# Fitting a minibinder to a basic and aromatic surface of ATP phosphoribosyltransferase

How does a small helical protein hold on to a surface that is part grease and part positive charge? That is the problem at this site on ATP phosphoribosyltransferase from Sorangium cellulosum. Tyrosines and aliphatic side chains offer nonpolar surface to cover, while lysines, arginines and exposed backbone need polar partners in exchange for any water they give up.

Our target has this sequence: MTKPLTIAVPKGRILKDLIPLVRRAGLDSTPLEENDRRLVRPTADGAFRYVFLKPDDVPTYVEYGAADLGVSGRDTLLERRHDLYTPLDLGIGRCRLVVAGPEDTEVPDLPRVATKYPRIAGDHFASKGVVAEIIPVHGSVELAPLVGLSHLIVDIVETGSTLRENRLEVLETVTEVSTQLIANRASYKLRSDVIRPLVERLRAATAGAGR

We start from this 68-residue minibinder: MSRAERRARSQRVFLRLMRNAVRDAAHEGGDTEQVDEFFAEVFADKFGPERVAYIEREFPDAMREAAQ

Folding the sequences together gives this model.
């Protein structure tokens, strides 16, 4: 019995961008589009199955082989190290990871920085020779400066509207973020007859978006 | 890290993933039986069928919830 290829996909807004890409690649996108609460959703021909996960879990499923492939934002991959391949930048979900702070406010020499990305933030300030206190938070990062928890934040910005609503301004860009195709090392090697054609179809679909 | 240590770490990671997936499915109205079946397949592929019995013995609440 041939096992289906398992593809880990993140719940949330990236899924909306992923669906048209999958469709352009000629892959069955129906399981991605349905209002379905199941973890595992097979394609009609049973060749593939999608596993729907919280974004932070996608790389772990791929690294340890619960999934052969996955779709993950570069921010997630930078925040924790994973032993996996990144054969293709899908070019969707583009945004920036930035340092932001209150408008017209001086930043002290030893800033407190609230973020859901403590590793990325820590590495960023260390690379600049700045001693910063990194305060991990799980949500409402934009509120931290307002309530005096921090002087700065490190967070994702797409349009900047949330920052402006909270009277925060971008001070610097830490890195660009897009969505990566990731692969389990063993699967990529041992199932290349299925995986390699799939990667090339996705690559073509990504490149065709420039038309 | 030795082969045994890598295997043990992999088992701990898979158990954590399963526990979280069962909890999420139960909370969100998902299919906990499907979650159990998926992880049983993963454990059998990675660790052999005897490891599925170990999981059922050591984490019965998670397996029971997944079966419902």

All the structures and binding effects we will discuss are computed, not measured. A script chooses the edits, and each variant is built from and compared with the best design so far, which I call the parent sequence.

## The target's exposed backbone and the patch around Tyr64

We begin on the binder's second helix with Gln34Asn and Val42Leu. Gln34 lies against the target's Arg38 and Val40 and hydrogen-bonds to the backbone of Leu39 and Val40, while Val42 rests on target Ala66. Predicted binding is about the same, so the parent sequence stays. Asn34 keeps the backbone bonds without packing against Val40, and Leu42 still meets Ala66. These conservative replacements appear to do much the same jobs.

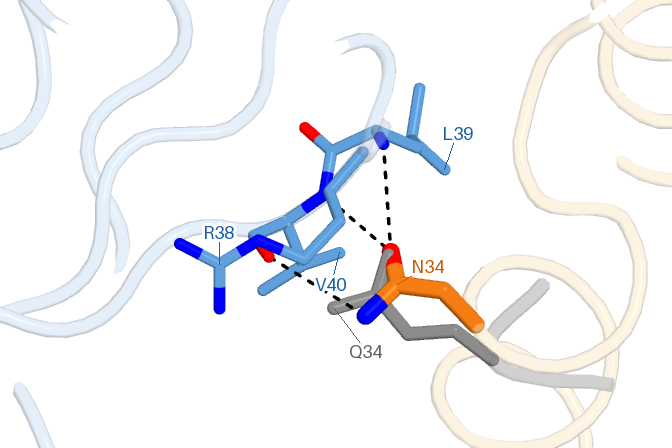
Gln34Asn, with the old side chain in gray, the new one in orange, and target Arg38, Leu39 and Val40 in blue. These views use one predicted model apiece and draw its polar contacts as dashes; the discussion ignores those that don't recur across predictions.

Next come Phe14Gln and Gly30Gln. Phe14, on the first helix, covers target Tyr64 and Ala66, and Gly30, in the loop that follows, grazes target Arg37. This variant is a poorer predicted binder, and we drop it. Both glutamines hydrogen-bond to target backbone, Gln14 at Tyr64 and Gln30 at Arg37 and Leu39, but binder Gln34 loses its own bond to Leu39. The new bonds may not repay the loss of nonpolar cover.

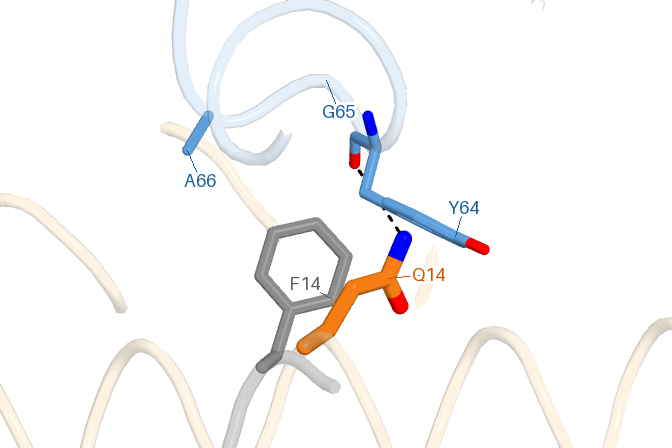
Phe14Gln beside target Tyr64, Gly65 and Ala66.

Now take Gln34Trp with Glu41Gln. Gln34 holds the target backbone, as we saw, and Glu41 forms salt bridges with target Lys3 and Arg49. The pair is expected to hurt badly and is discarded. Trp34 lies on Leu39 and Val40 without bonding to their backbone, and Gln41 is left with a hydrogen bond to Arg49. Either loss of polar pairing could be responsible.

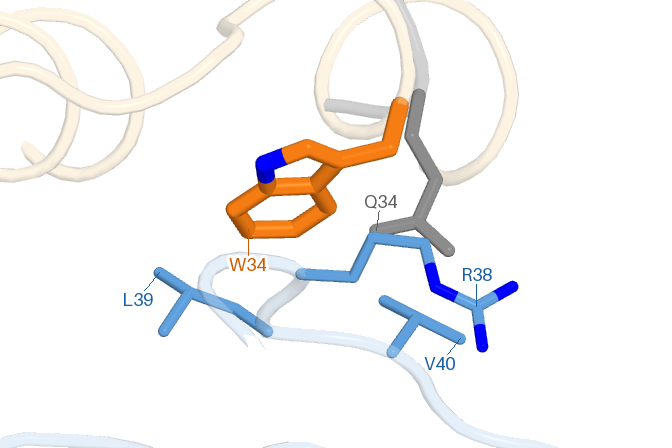
Gln34Trp with target Arg38, Leu39 and Val40.

What about Ser10Ala and Asp45Glu? Ser10 sits against target Tyr64, and Asp45 pairs with target Lys3. The prediction hardly moves, and neither edit is kept. Ala10 still touches the ring and Glu45 retains the salt bridge, so the target probably sees much the same chemistry.

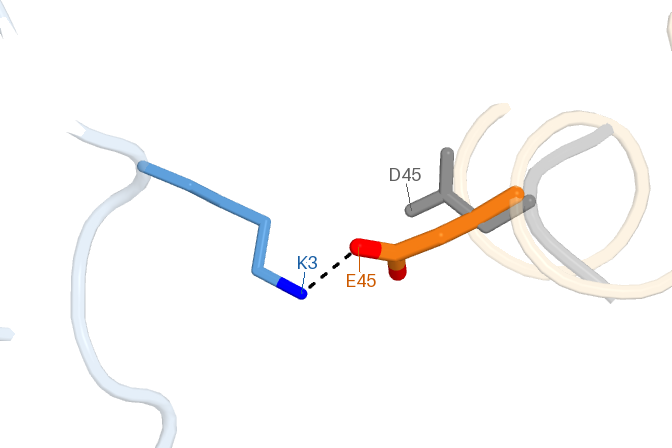
Asp45Glu next to target Lys3.

Our next variant combines Phe14Leu with Gln34Asn, replacing the ring on target Tyr64 and Ala66 and the amide at the backbone of Leu39 and Val40. It is predicted to bind slightly more tightly and becomes the parent sequence. Leu14 touches Tyr64 alone, Asn34 preserves the glutamine's contacts, and binder Phe38 gains target Thr6. Leucine stays nonpolar and asparagine keeps the amide, so the fit may be subtly improved, though we cannot credit either edit alone.

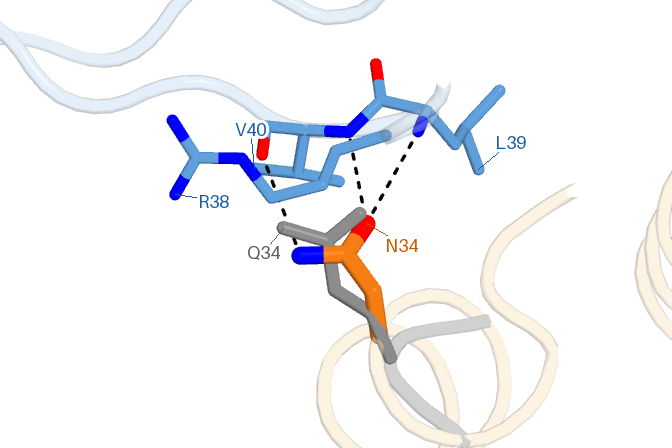
Gln34Asn alongside target Arg38, Leu39 and Val40.

## The nonpolar patch and the binder's outer surface

Consider Ser10Ala, Asp36Leu and Glu37Arg together. Ser10 now only brushes target Tyr64, and the two acids on the second helix have no lasting target contact. The result is a better predicted binder, and all three edits carry forward. Ala10 settles against Tyr64, and the backbone of binder Asp31 bonds to that of target Arg37. Leu36 and Arg37 find no steady partner. All three new residues generally favor helices, which might help, but the contacts do not single out a cause.

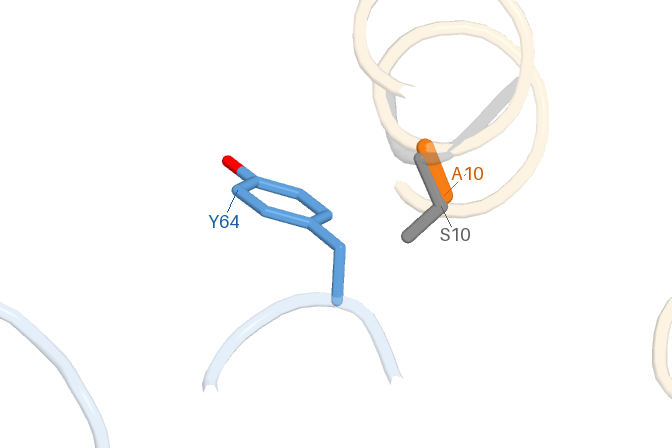
Ser10Ala beside target Tyr64.

Then we have Val42Leu and Pro60Arg. Val42 contacts target Ala66, whereas Pro60, in the third helix, has no regular partner on the target. These edits are expected to help, and both join the parent sequence. Leu42 meets the same alanine and Arg60 stays out of the interface, so the contacts explain little. Removing a proline could steady the helix, but that idea is not tested separately.

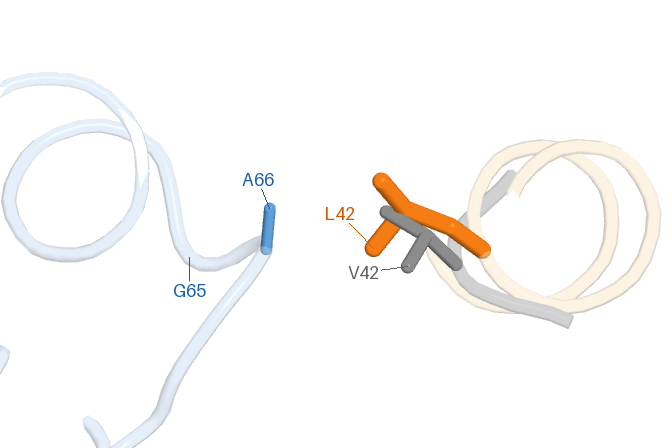
Val42Leu near target Gly65 and Ala66.

## The basic loops and their neighbors

Arg19His and Ala25His change two residues of the first helix, neither consistently touching the target. This variant is predicted to bind more weakly, so we set it aside. His25 reaches target Leu39, His19 remains unengaged, and binder Asp24 ends up near target Asp57. Repulsion between those acids, or crowding by the larger residue at 25, may outweigh the added contact.

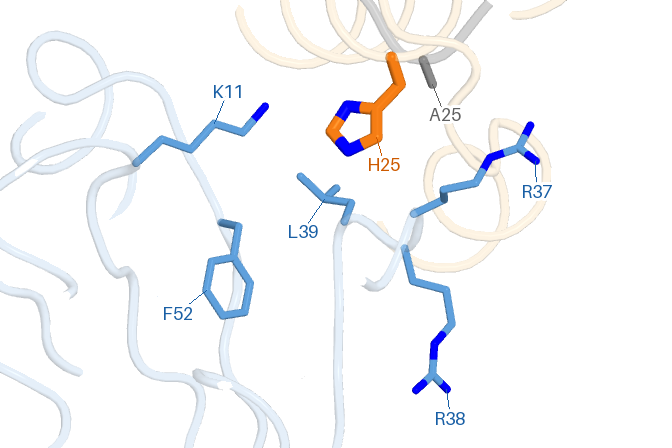
Ala25His among target Lys11, Arg37, Arg38, Leu39 and Phe52.

Now Gly30Gln is paired with Glu41Gln. The glycine skims target Arg37, and the glutamate has a salt bridge to target Arg49. Expected binding is essentially unchanged, and the parent sequence stands. Gln30 leans on Arg37, Gln41 nearly lets go of Arg49, and binder Asp45 loses its bridge to target Lys3. Either those bridges matter little here or the new loop contacts compensate.

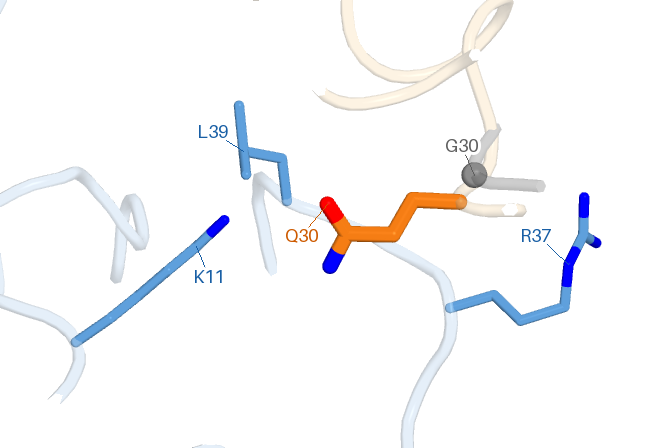
Gly30Gln with target Lys11, Arg37 and Leu39.

With Ala10Ser and His27Tyr, we edit one residue lying on target Tyr64 and another with no persistent contact. The variant is neither a better nor a poorer predicted binder and is not adopted. Ser10 still meets the ring, and Tyr27 gains no partner. Position 10 seems to accept either small side chain.

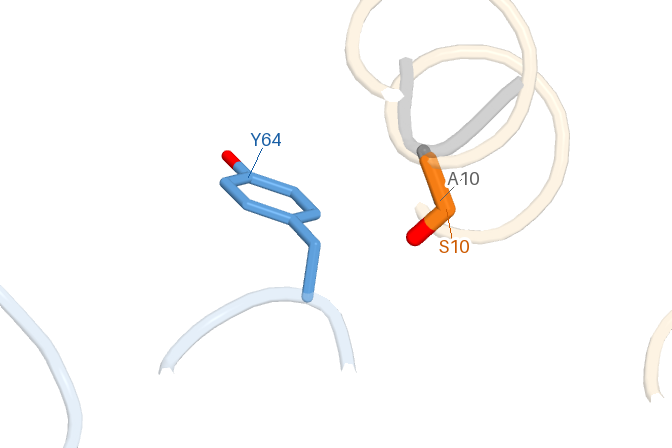
Ala10Ser next to target Tyr64.

Next are Asp24Trp and Lys46Val. Asp24 forms a salt bridge with target Lys54, and Lys46 just reaches target Tyr64 and Gly65. Together the edits are expected to hurt, and we leave them behind. Trp24 spreads across target Lys11, Leu39, Leu53 and Lys54, while Val46 has no stable contact and binder Leu14 comes off Tyr64. A broad ring may be a poor substitute for a carboxylate among lysines, however much it touches.

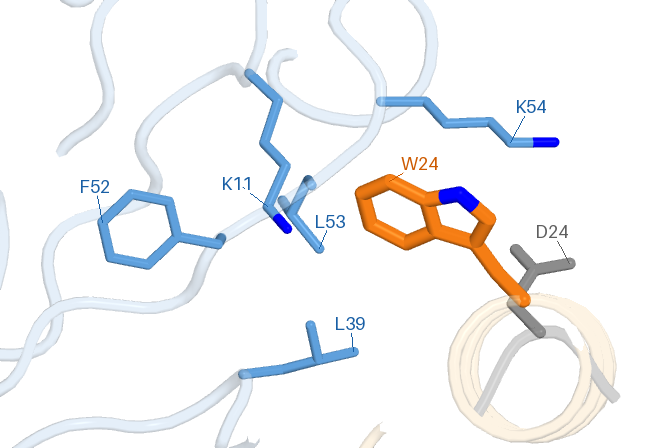
Asp24Trp amid target Lys11, Leu39, Phe52, Leu53 and Lys54.

## The target's tyrosines and strands

Let us turn to Leu17Ile and Gly30Asp. Leu17 rests on target Thr60 and Tyr61, and Gly30 lightly touches target Arg37. We get a slightly poorer predicted binder and keep the parent sequence. Asp30 gains a salt bridge to Arg37 and contact with target Leu39, but Ile17 loses Thr60. Isoleucine branches nearer the backbone and may fit less well, although the loop edit could carry a cost too.

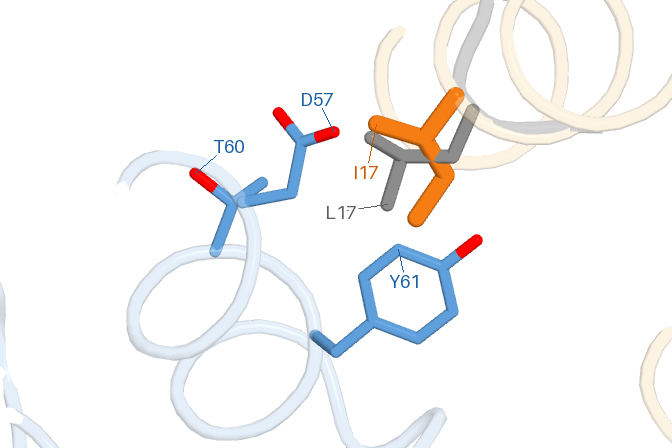
Leu17Ile near target Asp57, Thr60 and Tyr61.

Another variant brings Glu28Tyr, Asn34Ser and Phe39Met. Glu28 has only glancing contact with target Lys11 and Arg37, Asn34 bonds to the backbone of target Leu39 and Val40, and Phe39 sits on target Tyr61. It is predicted to bind far more weakly and goes no further. Tyr28 has no settled partner, and Met39 still touches Tyr61. Ser34 keeps the Leu39 bond but loses Val40 and Arg38 altogether. That reduced hold is a plausible cause, as is the missing ring at 39.

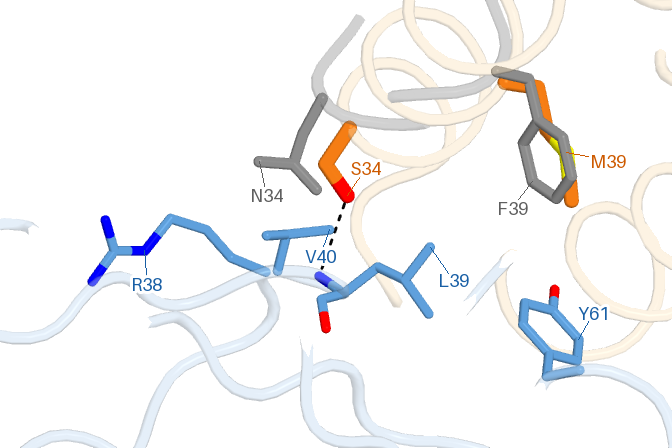
Asn34Ser and Phe39Met with target Arg38, Leu39, Val40 and Tyr61.

What happens with Asp24Thr and Phe38Met? Asp24 pairs with target Lys54, and Phe38 spans target Val40, Arg49, Val51 and Ala66. The combination is expected to hurt greatly and is rejected. Thr24 scarcely reaches Lys54. Met38 trades Arg49 and Ala66 for target Leu39 and Leu53, and the whole binder shifts. Perhaps the ring and the salt bridge help fix its position, but we cannot separate their roles.

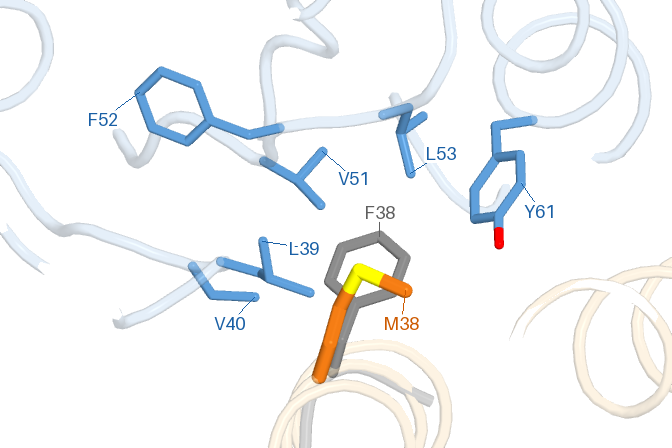
Phe38Met, with the old binder overlaid on the new pose, among target Leu39, Val40, Val51, Phe52, Leu53 and Tyr61.

Now take Met18Phe, Phe38Leu and Leu42Val. Met18 has no sustained contact, Phe38 stretches from the target's strands to Ala66, and Leu42 also touches that alanine. This variant is predicted to bind a little more weakly, so it is not kept. Phe18 stays uninvolved, Val42 retains Ala66, and Leu38 holds target Val40 and Val51 while giving up Arg49 and Ala66. Leucine seems to do much of the ring's job, perhaps aided by binder Leu14 and Phe39, which now reach Ala66.

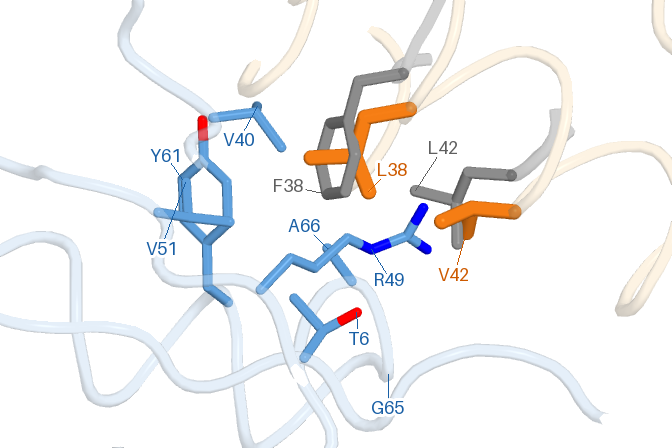
Phe38Leu and Leu42Val with target Thr6, Val40, Arg49, Val51, Tyr61, Gly65 and Ala66.

Arg9Met and Asp31Glu alter a residue hydrogen-bonded to target Tyr64 and a loop residue lying against target Arg38. They are expected to hurt slightly, and the parent sequence is retained. Glu31 stays on Arg38, but Met9 only skirts Tyr64, and binder Asp24 comes close to target Asp57. The lost hydrogen bond or the nearby like charge could account for the small cost.

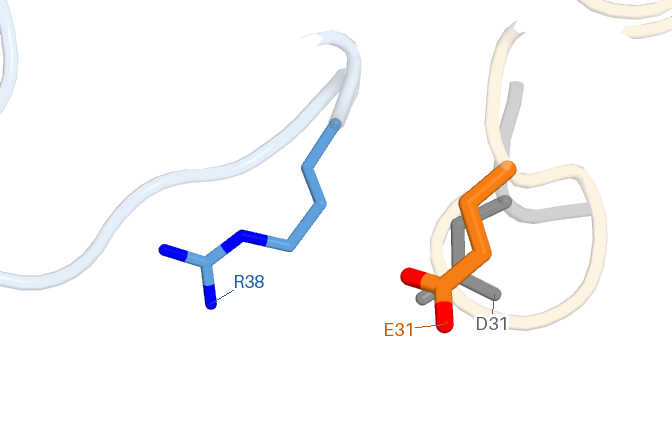
Asp31Glu beside target Arg38.

## The interface as a whole

Our best design carries Ser10Ala, Phe14Leu, Gln34Asn, Asp36Leu, Glu37Arg, Val42Leu and Pro60Arg. It is a far better predicted binder than the starting design, and its interface is modelled with confidence.

Here is its sequence: MSRAERRARAQRVLLRLMRNAVRDAAHEGGDTENVLRFFAELFADKFGPERVAYIEREFRDAMREAAQ

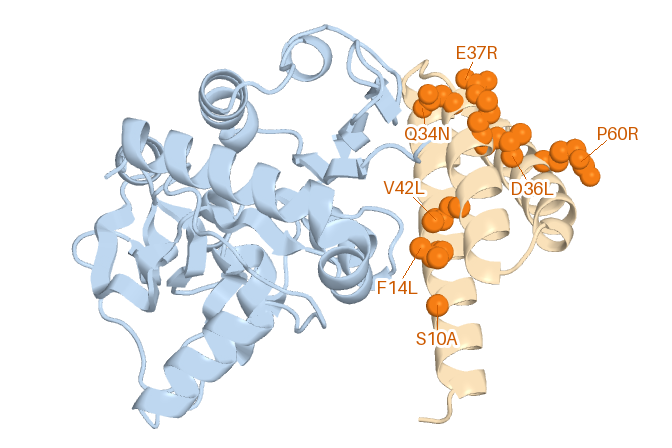
The final complex, with the target in pale blue, the binder in pale orange, and side chains that differ from the start as orange spheres.

So what does this target want? Because the edits come in groups, the answer is an inference. On the binder's first helix, the predictions favor a mostly nonpolar face: alanine or serine at 10, Val13 and Leu14 around target Tyr64, and Leu17 on target Thr60 and Tyr61. On the second helix, they favor Phe38 across the target's strands, Phe39 on Tyr61, and an aliphatic residue such as leucine at 42 on target Ala66.

For polar contacts, they favor an amide at binder position 34, asparagine or glutamine, that reaches the backbone of target Leu39 and Val40. They also favor Asp24 opposite target Lys54 and, more tentatively, Arg9 at Tyr64. The salt bridges from binder Glu41 and Asp45 look more negotiable, and positions outside the interface may be worth varying.

The predictions argue against a polar residue at 14, a bulky or very short replacement at 34, methionine at 38 or 39, and losing the acid at 24. They favor preserving those chemical matches over simply touching more of the target.